How can a binder grip a site where tyrosine rings, opposite charges and a largely nonpolar patch of methionine, cysteine and proline lie side by side? That is the problem posed by the thioredoxin-like fold domain-containing protein from Sharpea, whose site is built mostly from loops. The binder is a nanobody. Every verdict on binding here is a prediction drawn from a computed structure, with nothing measured.

Target sequence, possibly one domain of the protein: MKKITWFYMNGCPYCRNGEKAFDEILKEHPEYKAIPISKVDERKEVAFANAHDYYYVPTLYLDEEKAYECSPQDHFDDIKQHFEEVLKKAFE

Starting nanobody: QLQLVESGGGLVQAGGSMRLSCAASRNVSDYVVGWHRQAPGKQRELVAKIRRVRIAYADSVKGRFTISRDNTKNTVYLQMNSLKVEDTAVYYCAATEPPYMDEYWGQGTQVTVSS

Predicted complex (target, then binder):
């Protein structure tokens, strides 16, 4: 399994949608609980976040490669679809 | 509430240089600040963006344009070197504010590159 690194910030509605989407996906696919996930508060782990080439949160990395970066136009269904694709790839 | 004011545009000969300034009404160091351009009859395109220390450029301007900022002046710059006629456009400064991703745009400044 590949490792997921999940960048977020507190107070972000897109990040709240990511959390809700993640919870829904785990109910639908309980086997995804085995995926190693590191959640990173980008305002606390500033140096670590700055070493990564992203601009918006939530952003998901598969190992060392950016797999999804949220856009301002992404709604809940968009975020959930992308989270599910990344989780599926990590699990395979 | 965030205001962005571009300046520095004008007429320049091909091969020349020009620096654009985007003055922000408050600190934007954590914002995604970008320069966009729109040539006549074309869609607006991202030219360069900066957030904190992260910088990216459109392929068409790499090696010729440099984005930078001075946080003490709340100003973001676009240094444009080796200008080409195809760089002729209205250049816009834009900023996206985390966490809500509110988007702010300046009025634009014309850059005209003559052969």
């Amino acid at each position: 399994m590949k490792k997921i690194t999940w960048f977020y910030m507190n107070g972000c509605p897109y990040c709240r949608n990511g959390e809700k989407a993640f919870d829904e996906i785990l109910k639908e696919h309980p086997e995804y609980k085995a995926i190693p996930i590191s959640k990173v508060d980008e305002r606390k782990e500033v140096a670590f976040a700055n070493a990564h080439d992203y601009y918006y949160v939530p952003t998901l990395y598969l190992d060392e490669e950016k797999a999804y970066e949220c856009s301002p136009q992404d709604h809940f269904d968009d975020i959930k679809q992308h989270f599910e694709e990344v989780l599926k790839k990590a699990f395979e | 509430q965030l205001q962005l004011v571009e300046s520095g545009g004008g007429l320049v000969q091909a091969g020349g240089s020009m620096r654009l300034s985007c003055a922000a009404s408050r600190n934007v160091s954590d914002y995604v600040v970008g320069w966009h351009r729109q040539a006549p009859g074309k869609q607006r395109e991202l030219v360069a963006k900066i957030r904190r220390v992260r910088i990216a450029y459109a392929d068409s301007v790499k090696g010729r344009f440099t984005i930078s900022r001075d946080n003490t002046k709340n100003t973001v710059y676009l240094q444009m070197n080796s200008l080409k006629v195809e760089d002729t456009a209205v250049y816009y400064c834009a900023a996206t504010e985390p966490p809500y991703m509110d988007e702010y745009w300046g009025q634009g400044t014309q850059v005209t590159v003559s052969s």

Residues are numbered sequentially along each chain, not by an antibody scheme. At the start, the binder's CDR1 and CDR2 loops face the target around Glu42, Arg43 and Tyr55, while CDR3 reaches target Met9, Pro13, Tyr56 and Pro72. Every mutation is in the binder and is made on the parent, the best design so far. Mutations carry forward only when a candidate becomes the new parent.

## Candidate 1

Problem: What happens when Lys49Val and Arg54Trp remove two positive charges from CDR2?

Solution: The pair is predicted to impair binding severely. In the parent, both side chains rest against target Tyr55, and Arg54 also hydrogen-bonds to target Asn50 and the backbone of Ala49 and Tyr54. Tryptophan probably cannot reproduce that network, but the candidate has no reliable pose, and the two effects cannot be separated.

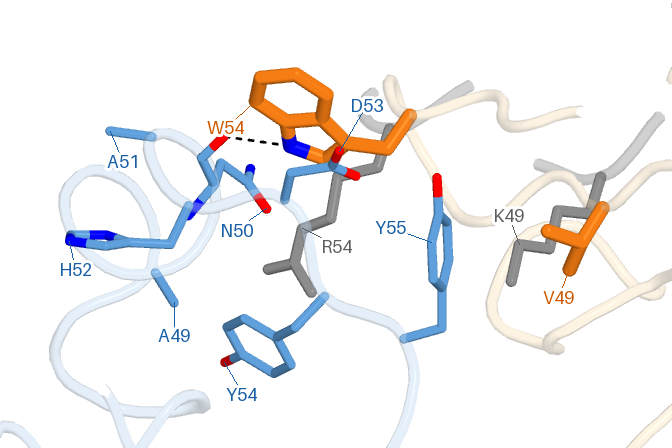
Arg54Trp and Lys49Val near target Ala49, Asn50, Tyr54 and Tyr55, with old side chains in gray, new ones in orange and target residues in blue. The close-ups each come from a single predicted structure, whose polar contacts are dashed; the text counts only contacts that most of the models share.

## Candidate 2

Problem: Does Pro98Thr, which replaces a rigid ring in CDR3 with a small polar side chain, make a difference?

Solution: The modelled interface is essentially unchanged, so the parent stays. Threonine lies against target Met9 just as proline does, suggesting that this contact does not require the ring.

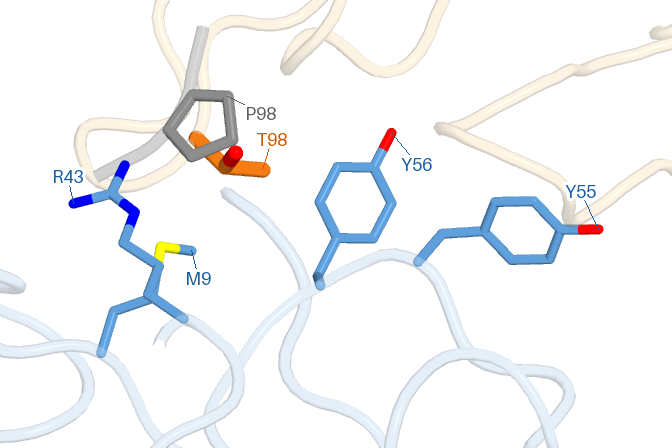
Pro98Thr with target Met9, Arg43, Tyr55 and Tyr56.

## Candidate 3

Problem: How does Pro98Thr fare together with Val32Trp in CDR1?

Solution: The modelled interface deteriorates sharply. The parent's Val32 nestles against target Tyr55 and Tyr56, while the candidate cannot be placed with confidence. Since Pro98Thr alone is neutral, tryptophan is the likely cause, perhaps because it is too bulky for the space beside those rings.

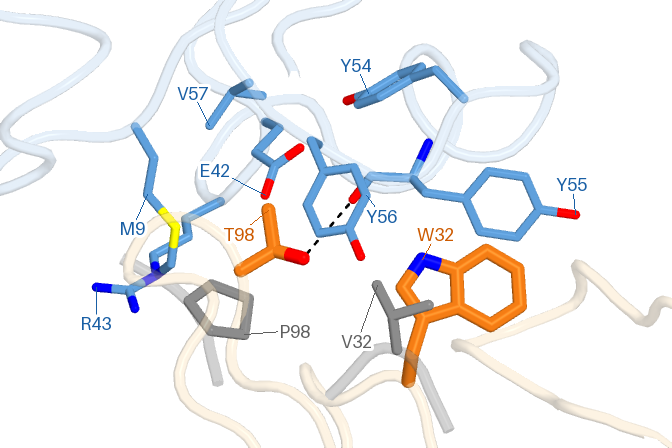
Pro98Thr and Val32Trp with target Met9, Tyr55 and Tyr56.

## Candidate 4

Problem: What follows from adding two tyrosines, Val32Tyr in CDR1 and Arg52Tyr in CDR2?

Solution: Together they are predicted to diminish binding. Binder Arg52 forms a salt bridge with target Glu42, which neutral tyrosine cannot do, and a ring at binder position 32 may crowd target Tyr55 and Tyr56. Either could matter, and the pose is too uncertain to decide.

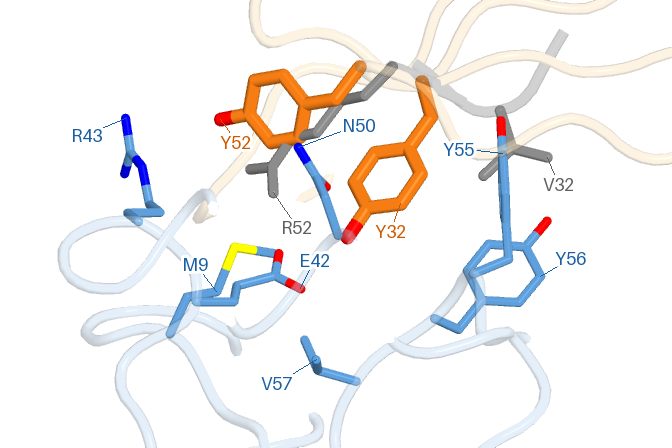
Val32Tyr and Arg52Tyr with target Glu42, Arg43, Tyr55 and Tyr56.

## Candidate 5

Problem: What is the effect of Arg54Tyr in CDR2 combined with Tyr100Asp in CDR3?

Solution: This combination is predicted to impair binding greatly. It gives up the arginine that bonds to the target backbone and puts a charge where binder Tyr100 leans on target Pro13. Both are plausible costs, though no dependable structure emerges to show the new contacts.

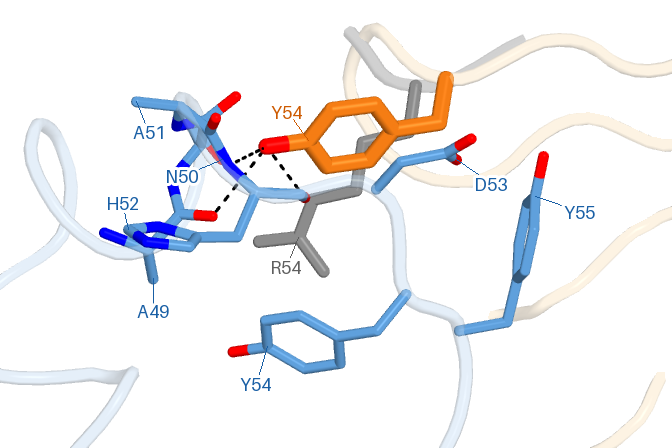
Arg54Tyr with target Ala49, Asn50, Tyr54 and Tyr55.

## Candidate 6

Problem: Does trimming one carbon from CDR2 with Ile50Val matter?

Solution: Predicted binding stays about level, and the mutation is not kept. Either side chain only grazes target Tyr55, so there is probably little to lose. A new contact between binder Arg54 and target Asp53 brings no evident benefit.

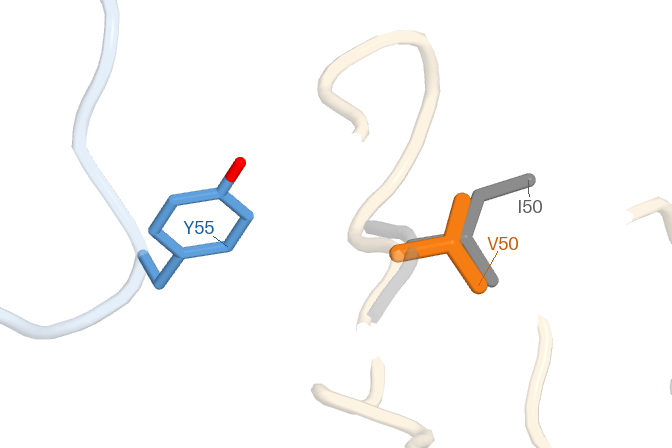
Ile50Val with target Tyr55.

## Candidate 7

Problem: How do two conservative CDR2 mutations, Arg54Lys and Ala56Ser, perform?

Solution: The modelled interface deteriorates. Lysine bonds to the target backbone at Ala49, His52 and Tyr54, but lacks arginine's hydrogen bond to target Asn50. Serine only brushes target Tyr55, where alanine has both packing and a backbone hydrogen bond. Either loss might contribute in this parent, and neither mutation is tested alone.

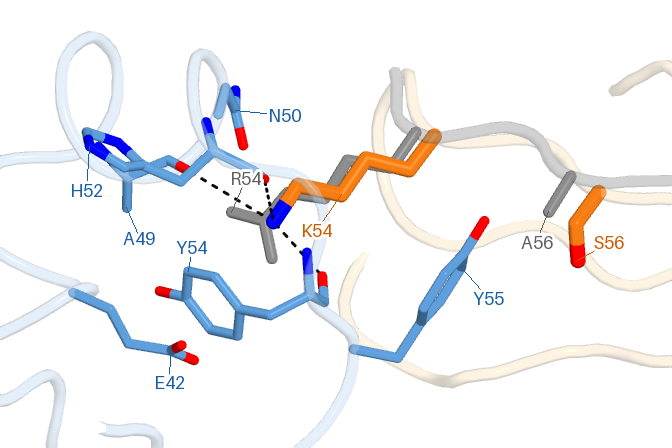
Arg54Lys and Ala56Ser with target Ala49, Asn50, His52, Tyr54 and Tyr55.

## Candidate 8

Problem: What does Lys49Val do by itself?

Solution: On its own, it is predicted to diminish binding. The binder's lysine lies against target Tyr55, and its long chain and positive tip are both well suited to an aromatic ring. Short, neutral valine presumably loses that fit, although its placement is uncertain. The steeper fall in candidate 1 suggests that Arg54Trp adds a cost there.

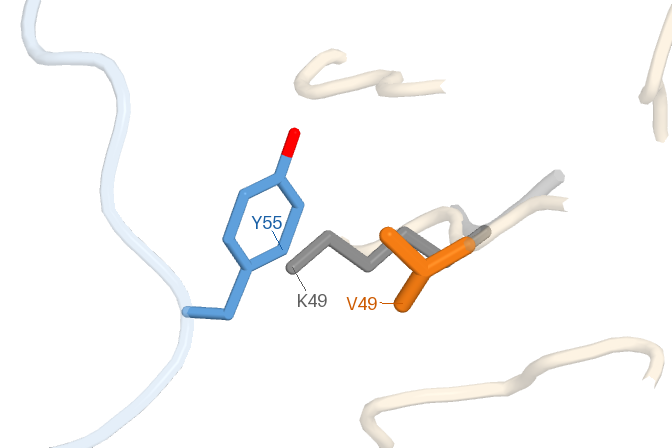
Lys49Val with target Tyr55.

## Candidate 9

Problem: How does CDR3 respond to Thr96Leu and Met101Arg?

Solution: These mutations are predicted to impair binding. In the parent, Thr96 touches target Tyr56, and Met101 sits among target Tyr14, Tyr56 and Pro72. Extra bulk and a charge may suit this cluster of rings poorly, but the model gives no trustworthy arrangement to check.

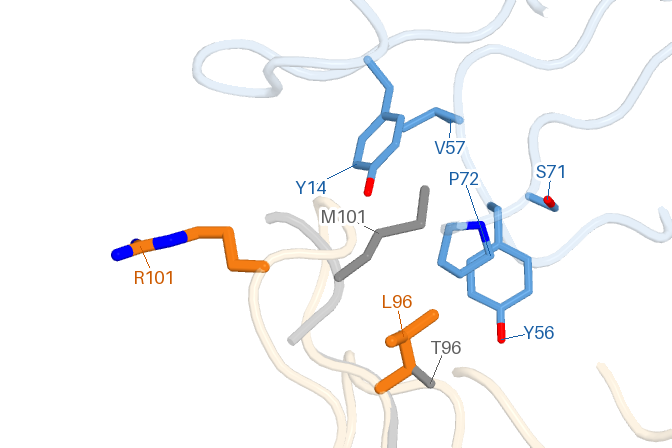
Met101Arg and Thr96Leu, with the candidate laid onto the parent's pose, near target Tyr14, Tyr56 and Pro72.

## Candidate 10

Problem: What comes of pairing Ala56Ser in CDR2 with Pro99Ile in CDR3?

Solution: The pair is predicted to boost binding greatly, and this candidate becomes the parent. Binder Ser56 keeps the backbone hydrogen bond to target Tyr55 and replaces alanine's packing with a further hydrogen bond. Binder Ile99 retains target Met9 and Cys12 and trades Gly11 for Arg43. Nearby, binder Met101 picks up target Ser71, while binder Pro98 leaves target Met9. A larger nonpolar side chain may cover the sulfur-rich patch better, but this candidate alone cannot divide the credit.

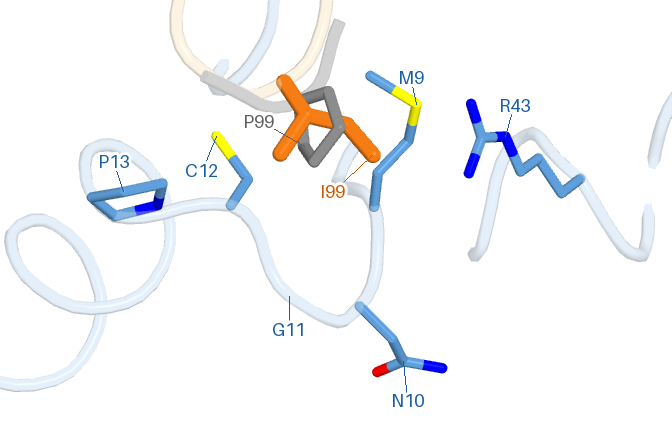
Pro99Ile with target Met9, Gly11, Cys12 and Arg43.

## Candidate 11

Problem: On the new parent, what does Met101Arg do alone?

Solution: The modelled interface deteriorates. Arginine keeps methionine's contacts with target Tyr14, Tyr56 and Pro72 and adds a hydrogen bond to the backbone of target Val57, but loses target Cys70 and Ser71. The new bond apparently does not repay the lost packing and the cost of partly burying a charge.

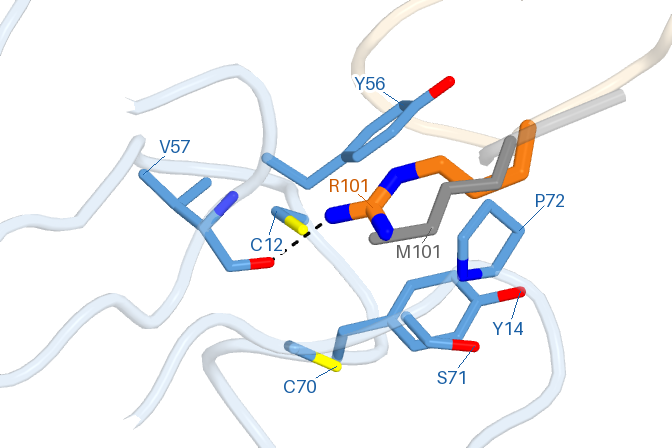
Met101Arg with target Tyr14, Tyr56, Val57, Cys70, Ser71 and Pro72.

## Candidate 12

Problem: How does Lys49Leu, with a longer nonpolar side chain than valine, fare in CDR2?

Solution: Leucine is predicted to diminish binding sharply. It contacts target Tyr55 just as lysine does, so the contacts do not explain the drop. Both replacements tried here remove the charge and add branching, which hints that lysine's positive tip or slender shape matters.

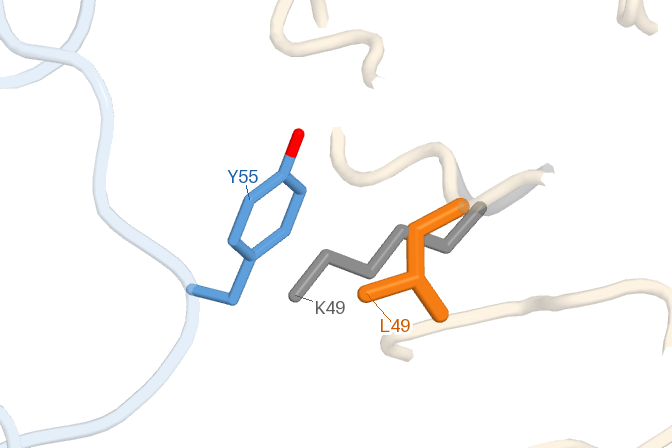
Lys49Leu with target Tyr55.

## Candidate 13

Problem: What results from two like-for-like swaps, Arg54Lys and Ile99Leu?

Solution: The modelled interface holds steady, and the parent is retained. Lysine preserves the bonds to the target backbone at Ala49, His52 and Tyr54, though not those to the side chains of target Asn50 and Tyr54. Leucine still covers target Met9 and Cys12, touching Gly11 in place of Arg43. Lysine thus seems tolerable in this setting, despite candidate 7, although the two swaps could offset each other.

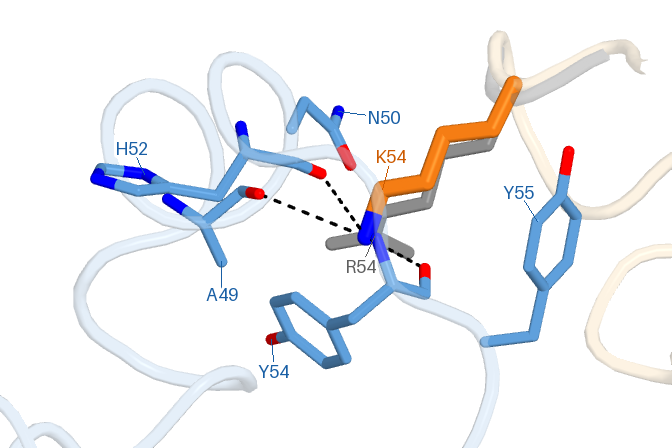
Arg54Lys with target Ala49, Asn50, His52, Tyr54 and Tyr55.

## Candidate 14

Problem: What happens when Tyr100Leu exchanges an aromatic side chain in CDR3 for an aliphatic one?

Solution: The exchange is predicted to impair binding. Both residues meet target Pro13, so no lost partner accounts for the result. Aromatic rings often stack well on proline, and leucine may be a poor substitute for that flat face.

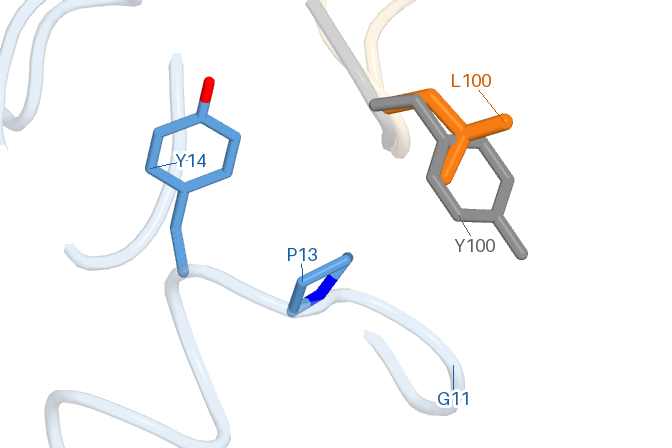
Tyr100Leu with target Gly11, Pro13 and Tyr14.

## Candidate 15

Problem: What is the effect of Met101Leu, which keeps this CDR3 position nonpolar?

Solution: With leucine, the modelled interface deteriorates. Contacts with target Tyr14, Tyr56 and Pro72 remain, but those with target Cys70 and Ser71 disappear, as they do with arginine. Being hydrophobic seems insufficient, and methionine's flexible, unbranched chain probably follows this surface more closely.

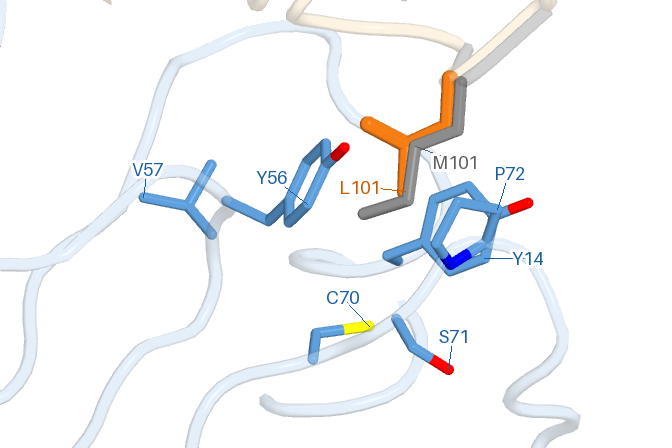
Met101Leu with target Tyr14, Tyr56, Cys70, Ser71 and Pro72.

## Candidate 16

Problem: How do Asp30Asn in CDR1 and Arg51Gly in CDR2 affect the design?

Solution: They are predicted to diminish binding severely. In the parent, Asp30 forms a salt bridge with target Arg43, while Arg51 forms one with target Glu42, lies against target Tyr55 and bonds to its backbone. Neither replacement can make a salt bridge, and glycine may also loosen the loop. The candidate finds no convincing pose, and each mutation's share is unknown.

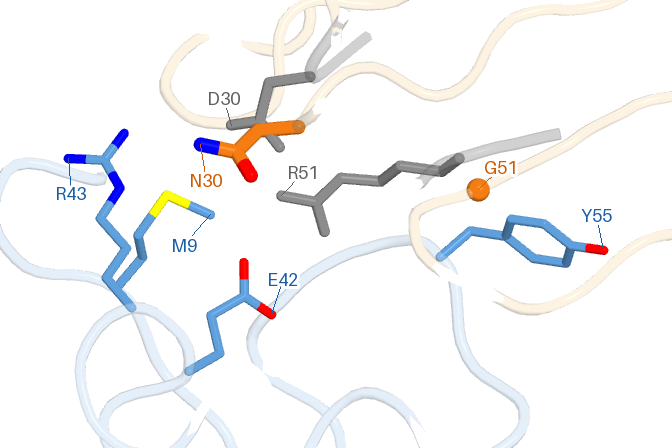
Arg51Gly and Asp30Asn with target Glu42, Arg43 and Tyr55.

## Candidate 17

Problem: What happens when Ser56Ala restores the starting residue in CDR2?

Solution: Predicted binding hardly moves, so the parent keeps serine. Alanine gives up the hydrogen bonds to target Tyr55 and only skims it, while binder Pro98 regains target Met9. This candidate differs from the start only by Pro99Ile, which points to that mutation as the main source of the gain in candidate 10.

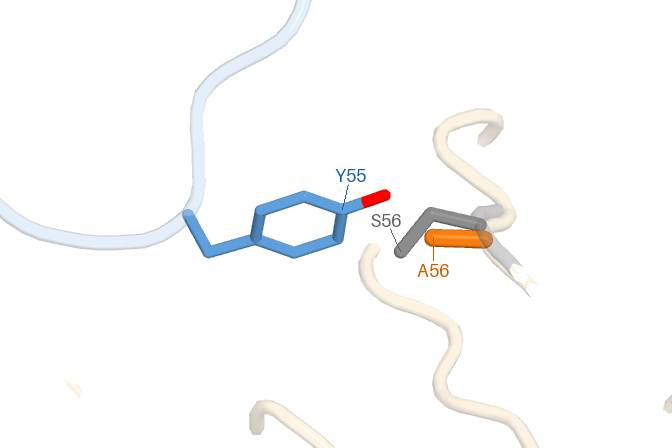
Ser56Ala with target Tyr55.

## Candidate 18

Problem: What if Arg54Val and Ser56Arg shift an arginine along CDR2?

Solution: The shift is predicted to impair binding. Valine touches target Asp53 and Tyr55 but makes none of the hydrogen bonds of binder Arg54. The new arginine forms a salt bridge with target Asp53, yet also approaches the like charge of target Lys66. Binder Ile55 loses its backbone bond to target Tyr55 as well. The added ion pair seems too little to offset these costs.

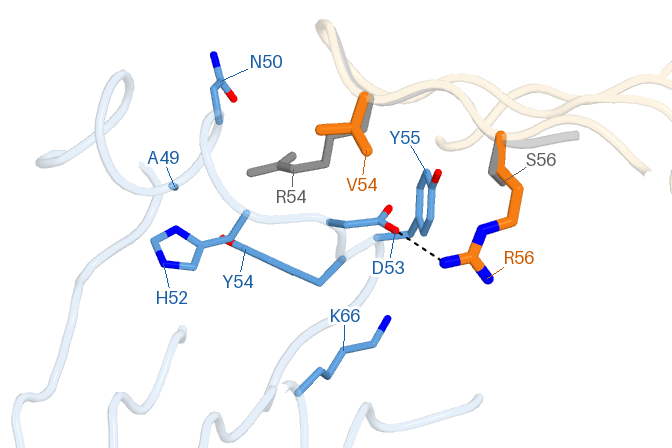
Arg54Val and Ser56Arg with target Asn50, Asp53, Tyr54, Tyr55 and Lys66.

## Candidate 19

Problem: What does Ile99Phe do by placing an aromatic ring in CDR3?

Solution: The modelled interface improves, and this candidate becomes the parent. Phenylalanine keeps isoleucine's contacts with target Met9 and Cys12, leaves target Arg43, and adds target Gly11 and Pro13. Its broad face probably covers more of this largely nonpolar stretch, where glycine's lack of a side chain allows a close approach.

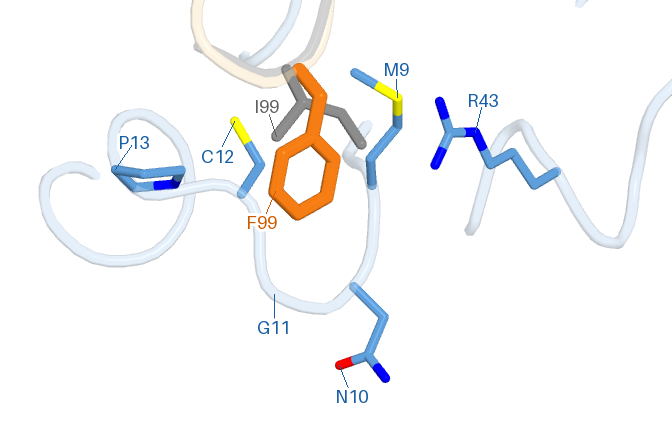
Ile99Phe with target Met9, Gly11, Cys12, Pro13 and Arg43.

## The resulting design

Candidate 19 is the best overall. It differs from the start by Ala56Ser and Pro99Phe, is predicted to bind far better, and has a confidently modelled interface.

Final nanobody: QLQLVESGGGLVQAGGSMRLSCAASRNVSDYVVGWHRQAPGKQRELVAKIRRVRISYADSVKGRFTISRDNTKNTVYLQMNSLKVEDTAVYYCAATEPFYMDEYWGQGTQVTVSS

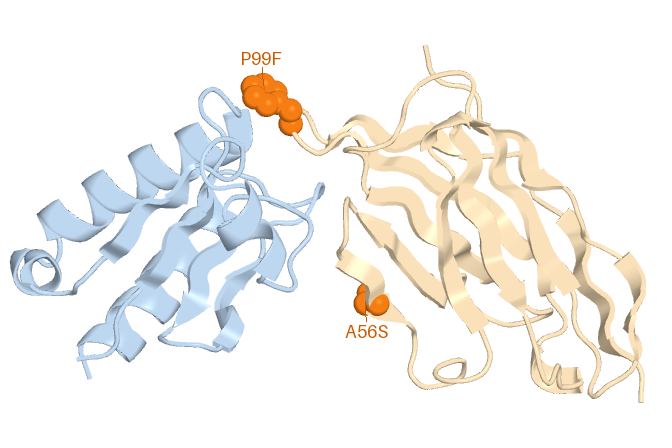
The whole final complex, with the target in pale blue, the binder in pale orange and the Ala56Ser and Pro99Phe side chains as orange spheres.

## What this target wants

In CDR3, the predictions favor a large hydrophobic side chain at binder position 99, with phenylalanine the best of those tried, spread over target Met9, Gly11, Cys12 and Pro13. Beside it, they prefer the binder's aromatic Tyr100 on target Pro13 and its flexible Met101 among target Tyr14, Tyr56 and Cys70 to Pro72.

Around target Tyr55, they favor keeping the binder's compact Val32 and its Lys49, along with a long, positive hydrogen-bond donor at binder position 54 to reach the target backbone. Binder Arg51 and Arg52, which pair with target Glu42, also look worth keeping, though the evidence comes only from double mutations. Binder positions 50, 56 and 98 tolerate the small single changes tried.

The predictions argue against large rings at binder positions 32 and 54, branched nonpolar replacements for Lys49, leucine at 100, leucine or arginine at 101, and stripping away the charges that face target Glu42 and Arg43. An added hydrogen bond or salt bridge does not guarantee a gain, and the clearest predicted improvements come from matching nonpolar surfaces.